The target is a type II toxin-antitoxin system MqsR family toxin from bacteria.

Target sequence: MTRTKPYYSKKQIVNLLRKGRVYVTDEALYSAEDAFGWNLEDIKNALMRLMPKHWYKSEPRFDNPKIWVDYYRARNIMGENIYTHFYVEEDILIIDSFKEL

Starting binder sequence: QNVKLRMTPEELAEEIGARQELVGKLPLETPEAREAARRVRERIEALEDLYRRTIASGGRVDREEFARLYRALERAFFDLIAAAREASRRAQ

The two are predicted to dock like this:
């Protein structure tokens, strides 16, 4: 089945970020710092700026197919081109990858 | 060695607080979820100790120690997520 829009809406993502219900993995944190010099606040600010037009696919997680992962490729976010993918588990936005596009 | 992170003591304190808040937001209605939460809190306490030592020394965060403690916390946190998911399932 081919999706035509993100699995997680912009509103849902923004709500979780504003509630502090976000977890950035060790790999995503290191990669964002290495590529962009970004800290956690910068990553959160970049995530707030994602738009549906930046989304390119959604896929089930390999190790838990009940959970969907959204994949984004966004140009010109805070002066950078980013790739990120994330999912939601127990109402926490889990940023599993965050790196240079 | 992965420590190019620009982590200040203030940023470490913010990270500690954020993790404490996340633990408090998860369903902990089973013994397994409560035990997993306890283990996460133990890892958070290790980061709090790093924060206190950093403040006492007037120095910058020890990046290698931070990376080690963050990875240990991450493992414990995902164990808690799995336990909370099971607790939520049983509450239905």
């Amino acid at each position: 089945m081919t999706r035509t829009k993100p699995y997680y809406s912009k509103k849902q993502i923004v709500n979780l970020l504003r509630k502090g219900r976000v977890y950035v993995t060790d790999e995503a944190l290191y990669s964002a710092e290495d590529a962009f010099g970004w800290n956690l606040e910068d990553i959160k600010n970049a995530l707030m700026r994602l738009m549906p037009k930046h989304w390119y696919k959604s896929e089930p997680r390999f190790d838990n197919p009940k959970i969907w992962v959204d994949y984004y490729r966004a140009r010109n976010i805070m002066g950078e081109n980013i790739y990120t993918h994330f999912y939601v588990e127990e109402d926490i936005l889990i940023i599993d990858s965050f790196k240079e596009l | 060695q992965n420590v190019k992170l620009r982590m200040t003591p203030e940023e470490l304190a913010e990270e500690i607080g954020a993790r404490q808040e996340l633990v408090g937001k998860l369903p902990l209605e089973t013994p397994e979820a409560r035990e997993a939460a306890r283990r996460v809190r133990e890892r958070i306490e290790a980061l709090e100790d790093l924060y206190r030592r950093t403040i006492a020394s007037g120095g910058r965060v020890d990046r290698e120690e931070f990376a080690r403690l963050y990875r240990a916390l991450e493992r414990a946190f995902f164990d808690l997520i799995a336990a909370a998911r099971e607790a939520s399932r049983r509450a239905q």

All structures and binding outcomes here are computed predictions, not assay results.

## Mutant 1: L22→N/I81→H

Problem: Binder L22 rests against target R21, Y23 and I92, and binder I81 against target E89. What happens when both become polar?

Solution: Predicted affinity falls sharply, and no reliable pose emerges. Lost hydrophobic packing is a plausible cause, though either substitution could be responsible.

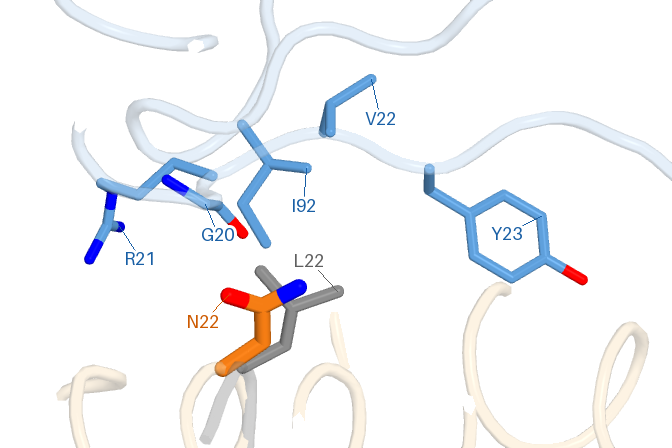
L22→N overlaid on the earlier pose, with the old side chain gray, the new one orange and target residues, including R21, Y23 and I92, blue. Only one of the repeated predictions is pictured each time, with dashes for its possible hydrogen bonds; a bond that most other predictions lack is treated as absent in the text.

## Mutant 2: N2→M/L5→R

Problem: In the binder's opening loop, N2 has no lasting target contact and L5 grazes target E33. Does replacing them matter?

Solution: Predicted binding is essentially unchanged, so the start remains the running best. Binder R5 hydrogen-bonds to target N39 and contacts appear along helix 3, without evident benefit.

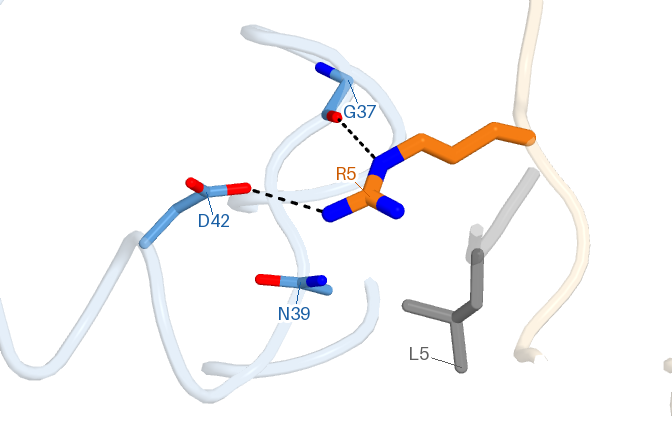
L5→R near target G37, N39 and D42, with the old binder overlaid on the new pose.

## Mutant 3: R85→H

Problem: R85, in binder helix 3, forms a salt bridge with target E89 and leans on E90. Can histidine do this job?

Solution: The mutant scores far below the running best. Histidine hardly reaches either glutamate, probably because it is shorter than arginine and mostly uncharged.

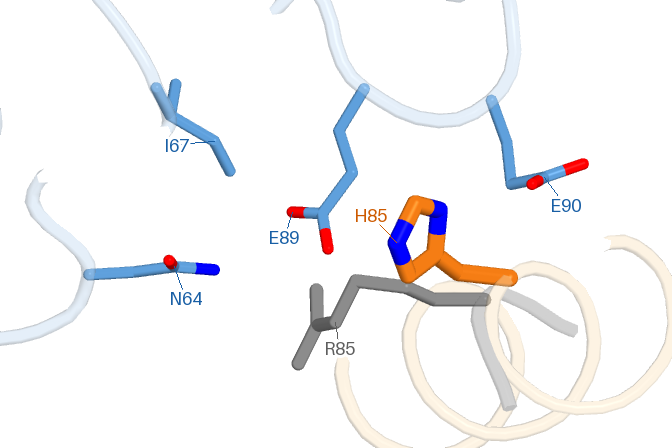
R85→H beside target E89 and E90.

## Mutant 4: L26→M/S88→Y

Problem: Binder loop residue L26 touches target E90 and I92, while S88 in helix 3 hydrogen-bonds to that same glutamate. How do longer side chains fare?

Solution: They are predicted to impair binding severely. Methionine only brushes target R21 and I92, and tyrosine finds no stable partner. Both seem to fit poorly, but their effects cannot be separated.

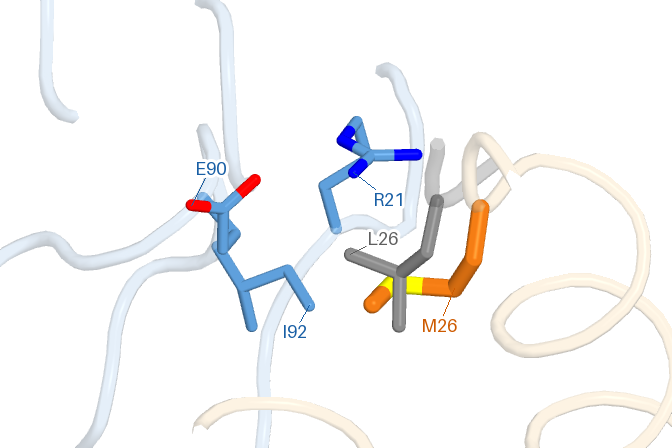
L26→M near target R21, E90 and I92.

## Mutant 5: R6→L/E74→Q

Problem: Binder loop residue R6 skims target E33. Binder E74, in helix 3, lies against target Y23, T25 and D26, hydrogen-bonding to the tyrosine and the aspartate's backbone. What if both lose their charge?

Solution: The predicted effect is strongly negative, and the binder cannot be placed with confidence. Glutamine may be a weaker acceptor for those hydrogen bonds, although the loop substitution could contribute.

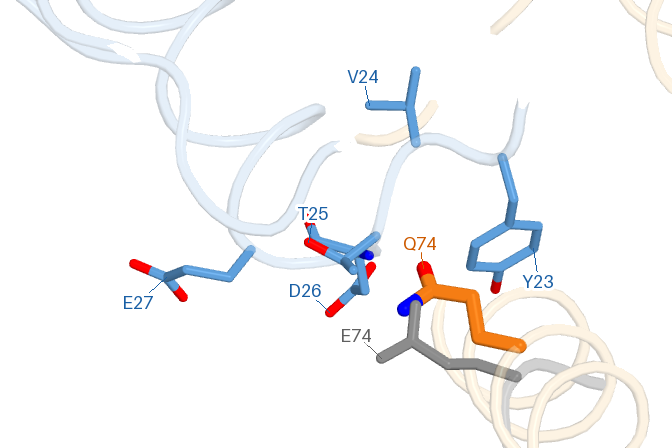
E74→Q overlaid on the earlier pose, near target Y23, T25 and D26.

## Mutant 6: K25→S/A84→R

Problem: K25, in binder helix 1, hydrogen-bonds to the backbone of target K19 and touches R21. Binder A84, in helix 3, contacts target E90. What comes of shortening one and lengthening the other?

Solution: Predicted affinity rises, making this the running best. Serine hydrogen-bonds to target R21, and arginine adds a salt bridge with target E90. Moving a positive charge from a basic patch to an acidic one may outweigh hydrogen bonds lost elsewhere, though neither substitution is tested alone.

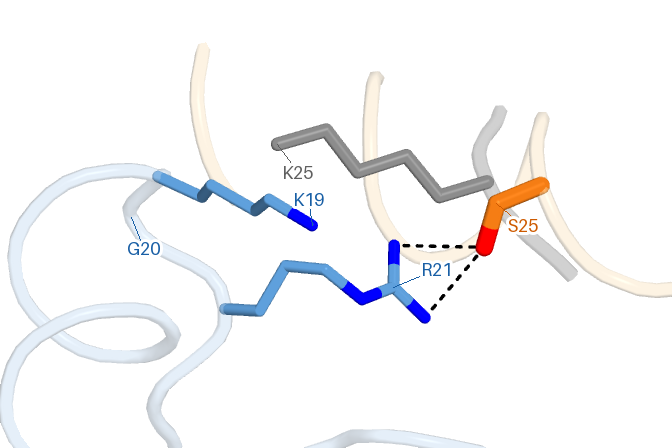
K25→S beside target K19, G20 and R21.

## Mutant 7: E74→K/F77→V

Problem: Binder E74 and its helix 3 neighbour F77 both touch target Y23, and the glutamate also bonds to the backbone of target D26. How do lysine and valine compare?

Solution: This is a much poorer predicted binder, with no dependable pose. Lysine cannot accept a hydrogen bond and valine offers less packing surface, so either might be at fault.

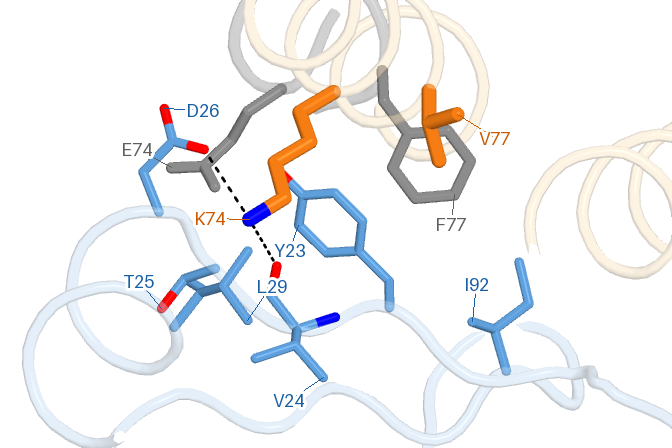
E74→K/F77→V with target Y23, T25, D26 and I92.

## Mutant 8: S25→E

Problem: Binder S25 hydrogen-bonds to target R21. What does a negative charge do here?

Solution: Predicted affinity falls, and serine stays. Glutamate does form a salt bridge with target R21, so the contacts do not explain the decline.

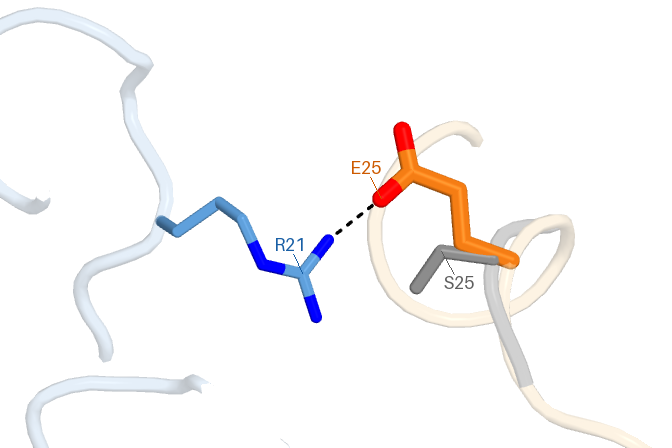
S25→E beside target R21.

## Mutant 9: E11→R/F77→I

Problem: E11, in binder helix 1, makes glancing contact with target N39, while binder F77 sits against target Y23. What follows from reversing one's charge and removing the other's ring?

Solution: The mutant scores above the running best and replaces it. Arginine forms a salt bridge with target E33 and touches N39, while isoleucine retains the tyrosine contact. The pose shifts, bringing binder E14, E15 and R19 into new contacts. Closer engagement of helix 1 may explain the gain, which belongs to the pair.

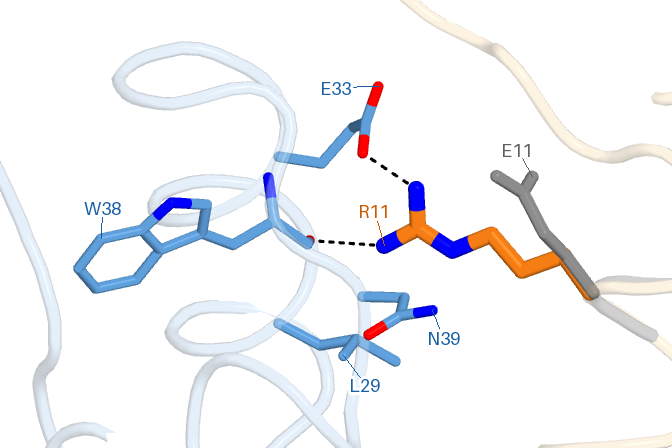
E11→R near target E33 and N39, with the old binder overlaid on the new pose.

## Mutant 10: E21→Q/L26→P

Problem: Binder E21, in helix 1, touches target G20, and binder L26 now lies against target R21 and I92. Can glutamine and proline stand in?

Solution: Predicted affinity falls steeply. Glutamine makes only faint contact, proline has no steady partner, and several recently gained helix 1 contacts disappear. Proline may distort the loop, though its effect is not isolated.

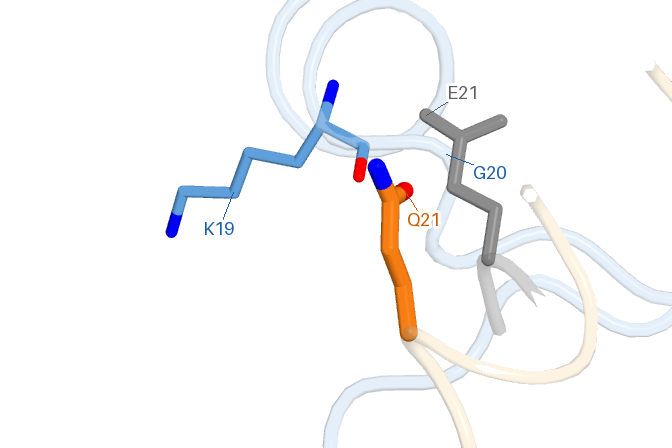
E21→Q beside target K19 and G20.

## Mutant 11: E21→P/Y70→H

Problem: Binder E21 meets target G20, while binder Y70, in helix 3, covers target D26 and L29. What do proline and histidine change?

Solution: The predicted effect is negative. Histidine hydrogen-bonds to target D26 and Y30 but leaves L29, and proline loses touch with the target. Reduced hydrophobic packing or a proline-strained helix could be the reason.

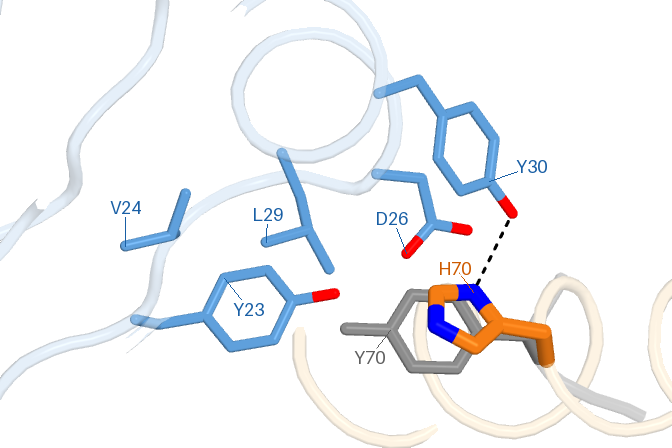
Y70→H among target D26, L29 and Y30.

## Mutant 12: E74→V

Problem: Binder E74 hydrogen-bonds to target Y23 and the D26 backbone. Would a small hydrophobic residue suit this spot?

Solution: Valine is predicted to impair binding greatly, leaving the pose uncertain. Since it is the only substitution, the glutamate's hydrogen bonds look important.

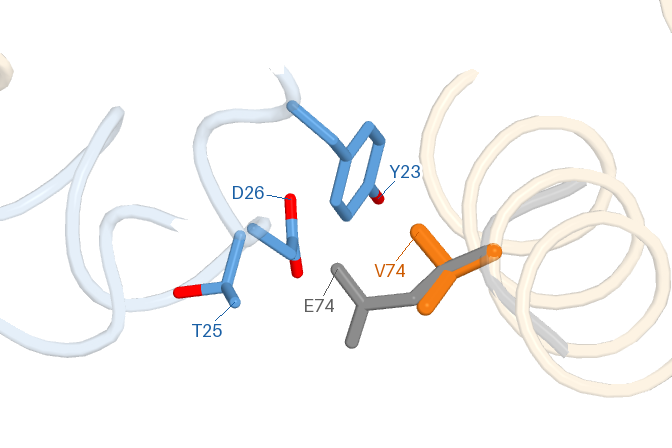
E74→V overlaid on the earlier pose, beside target Y23, T25 and D26.

## Mutant 13: I77→L/R85→W

Problem: Binder I77 touches target Y23, and binder R85 pairs with target E89. How do leucine and tryptophan perform?

Solution: They score far below the running best and yield no trustworthy pose. Tryptophan cannot form the salt bridge, a likely cause given R85→H, but leucine may share the blame.

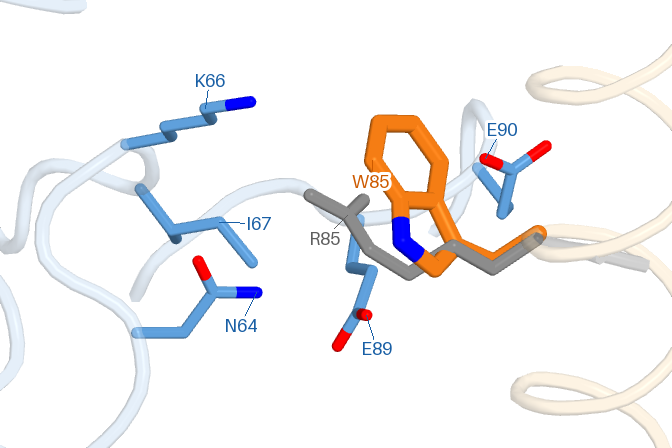
R85→W overlaid on the earlier pose, near target E89 and E90.

## Mutant 14: R19→M

Problem: R19, in binder helix 1, lies along target Y23 and hydrogen-bonds to the V24 backbone. What does an uncharged, flexible chain do here?

Solution: It gives a better predicted binder, which becomes the running best. Methionine gives up the hydrogen bond but keeps the tyrosine contact, while binder F66, A67 and Y70 gain packing against target L29, Y30 and Y23, respectively. A nonpolar residue may let this region settle more snugly.

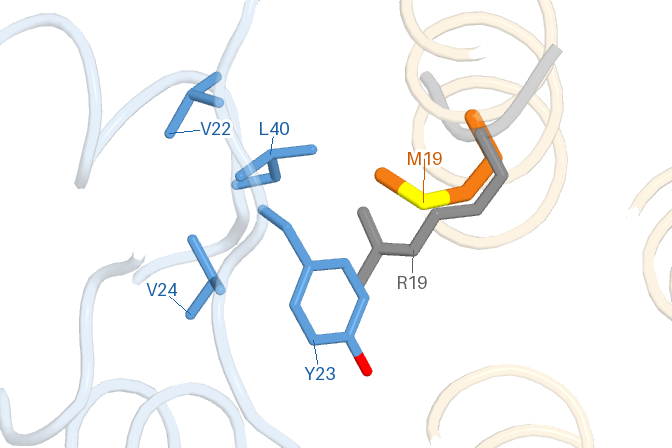
R19→M near target Y23, V24 and L40.

## Mutant 15: E74→R

Problem: Binder E74 still bonds to target Y23 and the backbone of acidic D26. How does a positive charge fare beside that aspartate?

Solution: Predicted affinity falls a long way, with no convincing pose. Arginine probably cannot replace glutamate as a hydrogen-bond acceptor.

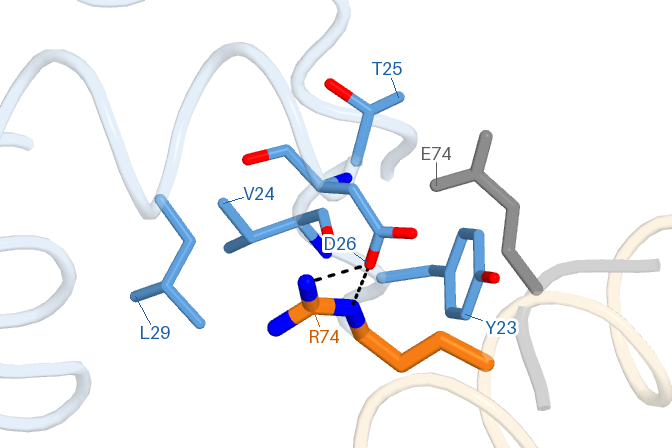
E74→R with target Y23, T25 and D26.

## Mutant 16: E74→R/R85→A

Problem: Binder E74 engages target Y23, T25 and D26, and binder R85 engages target E89 and E90. What if arginine at the first site accompanies alanine at the second?

Solution: The combination is a far poorer predicted binder. Arginine forms a salt bridge with target D26 but lacks the glutamate's hydrogen bonds, and alanine touches only target E90. The new charge pair apparently cannot offset those losses.

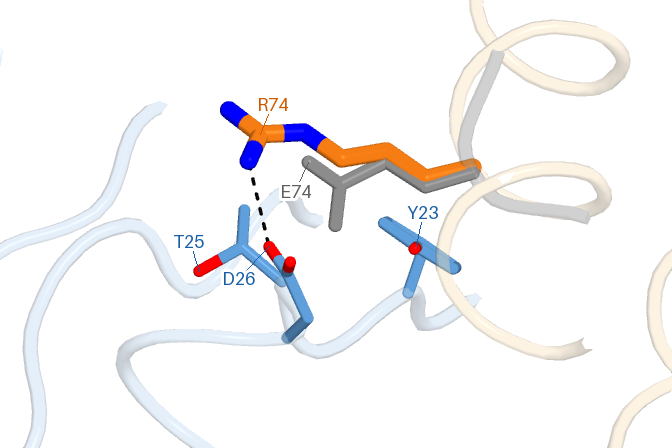
E74→R beside target Y23, T25 and D26.

## Mutant 17: P27→Y/E74→F

Problem: Binder loop residue P27 just reaches target R21, while binder E74 bonds to target Y23 and D26. Do aromatic rings suit these positions?

Solution: The predicted effect is large and negative. Tyrosine makes no persistent contact. Phenylalanine rests on target Y23 and T25 and bonds to the former through its own backbone, but the bond to target D26 is gone, again suggesting that packing cannot replace the carboxylate.

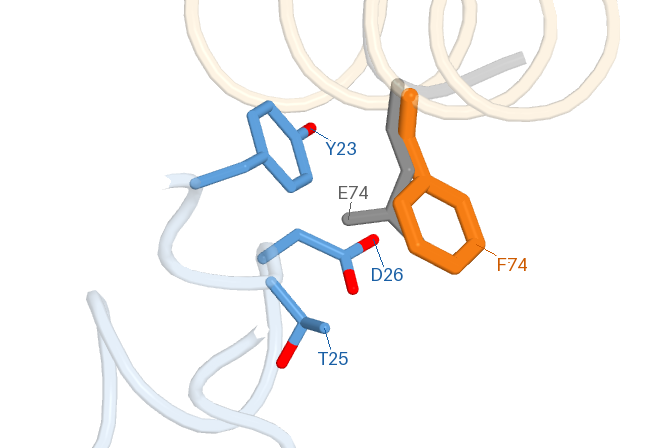
E74→F beside target Y23, T25 and D26.

## What the predictions favor

The best design overall is mutant 14, which carries E11→R/R19→M/K25→S/F77→I/A84→R and is a far better predicted binder than the start.

Final binder sequence: QNVKLRMTPERLAEEIGAMQELVGSLPLETPEAREAARRVRERIEALEDLYRRTIASGGRVDREEFARLYRALERAIFDLIAARREASRRAQ

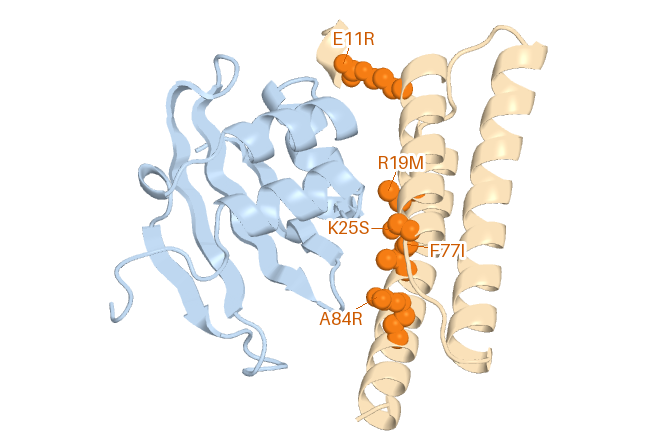
The final complex, with the target pale blue, the binder pale orange and side chains that differ from the start as orange spheres.

The predictions favor a nonpolar surround for target Y23, supplied by binder M19, Y70, I77 and F78, with binder L22 and L26 covering target R21 and I92. Beside this patch, they favor glutamate at binder position 74, hydrogen-bonded to target Y23 and the D26 backbone. Every mutant replacing it scores far lower.

Around the edges, binder arginines at 84 and 85 suit target E89 and E90, and binder R63 pairs with target E33. Serine is preferred to glutamate at binder position 25. Binder R11, S25, I77 and R84 arrive in pairs, so their individual contributions remain uncertain.

The predictions argue against replacing binder E74 or R85 and, less firmly, against disturbing the two leucines or putting proline at the interface. They also caution against trading away existing contacts for a new salt bridge or hydrogen bond, since several mutants gain one and still lose predicted affinity.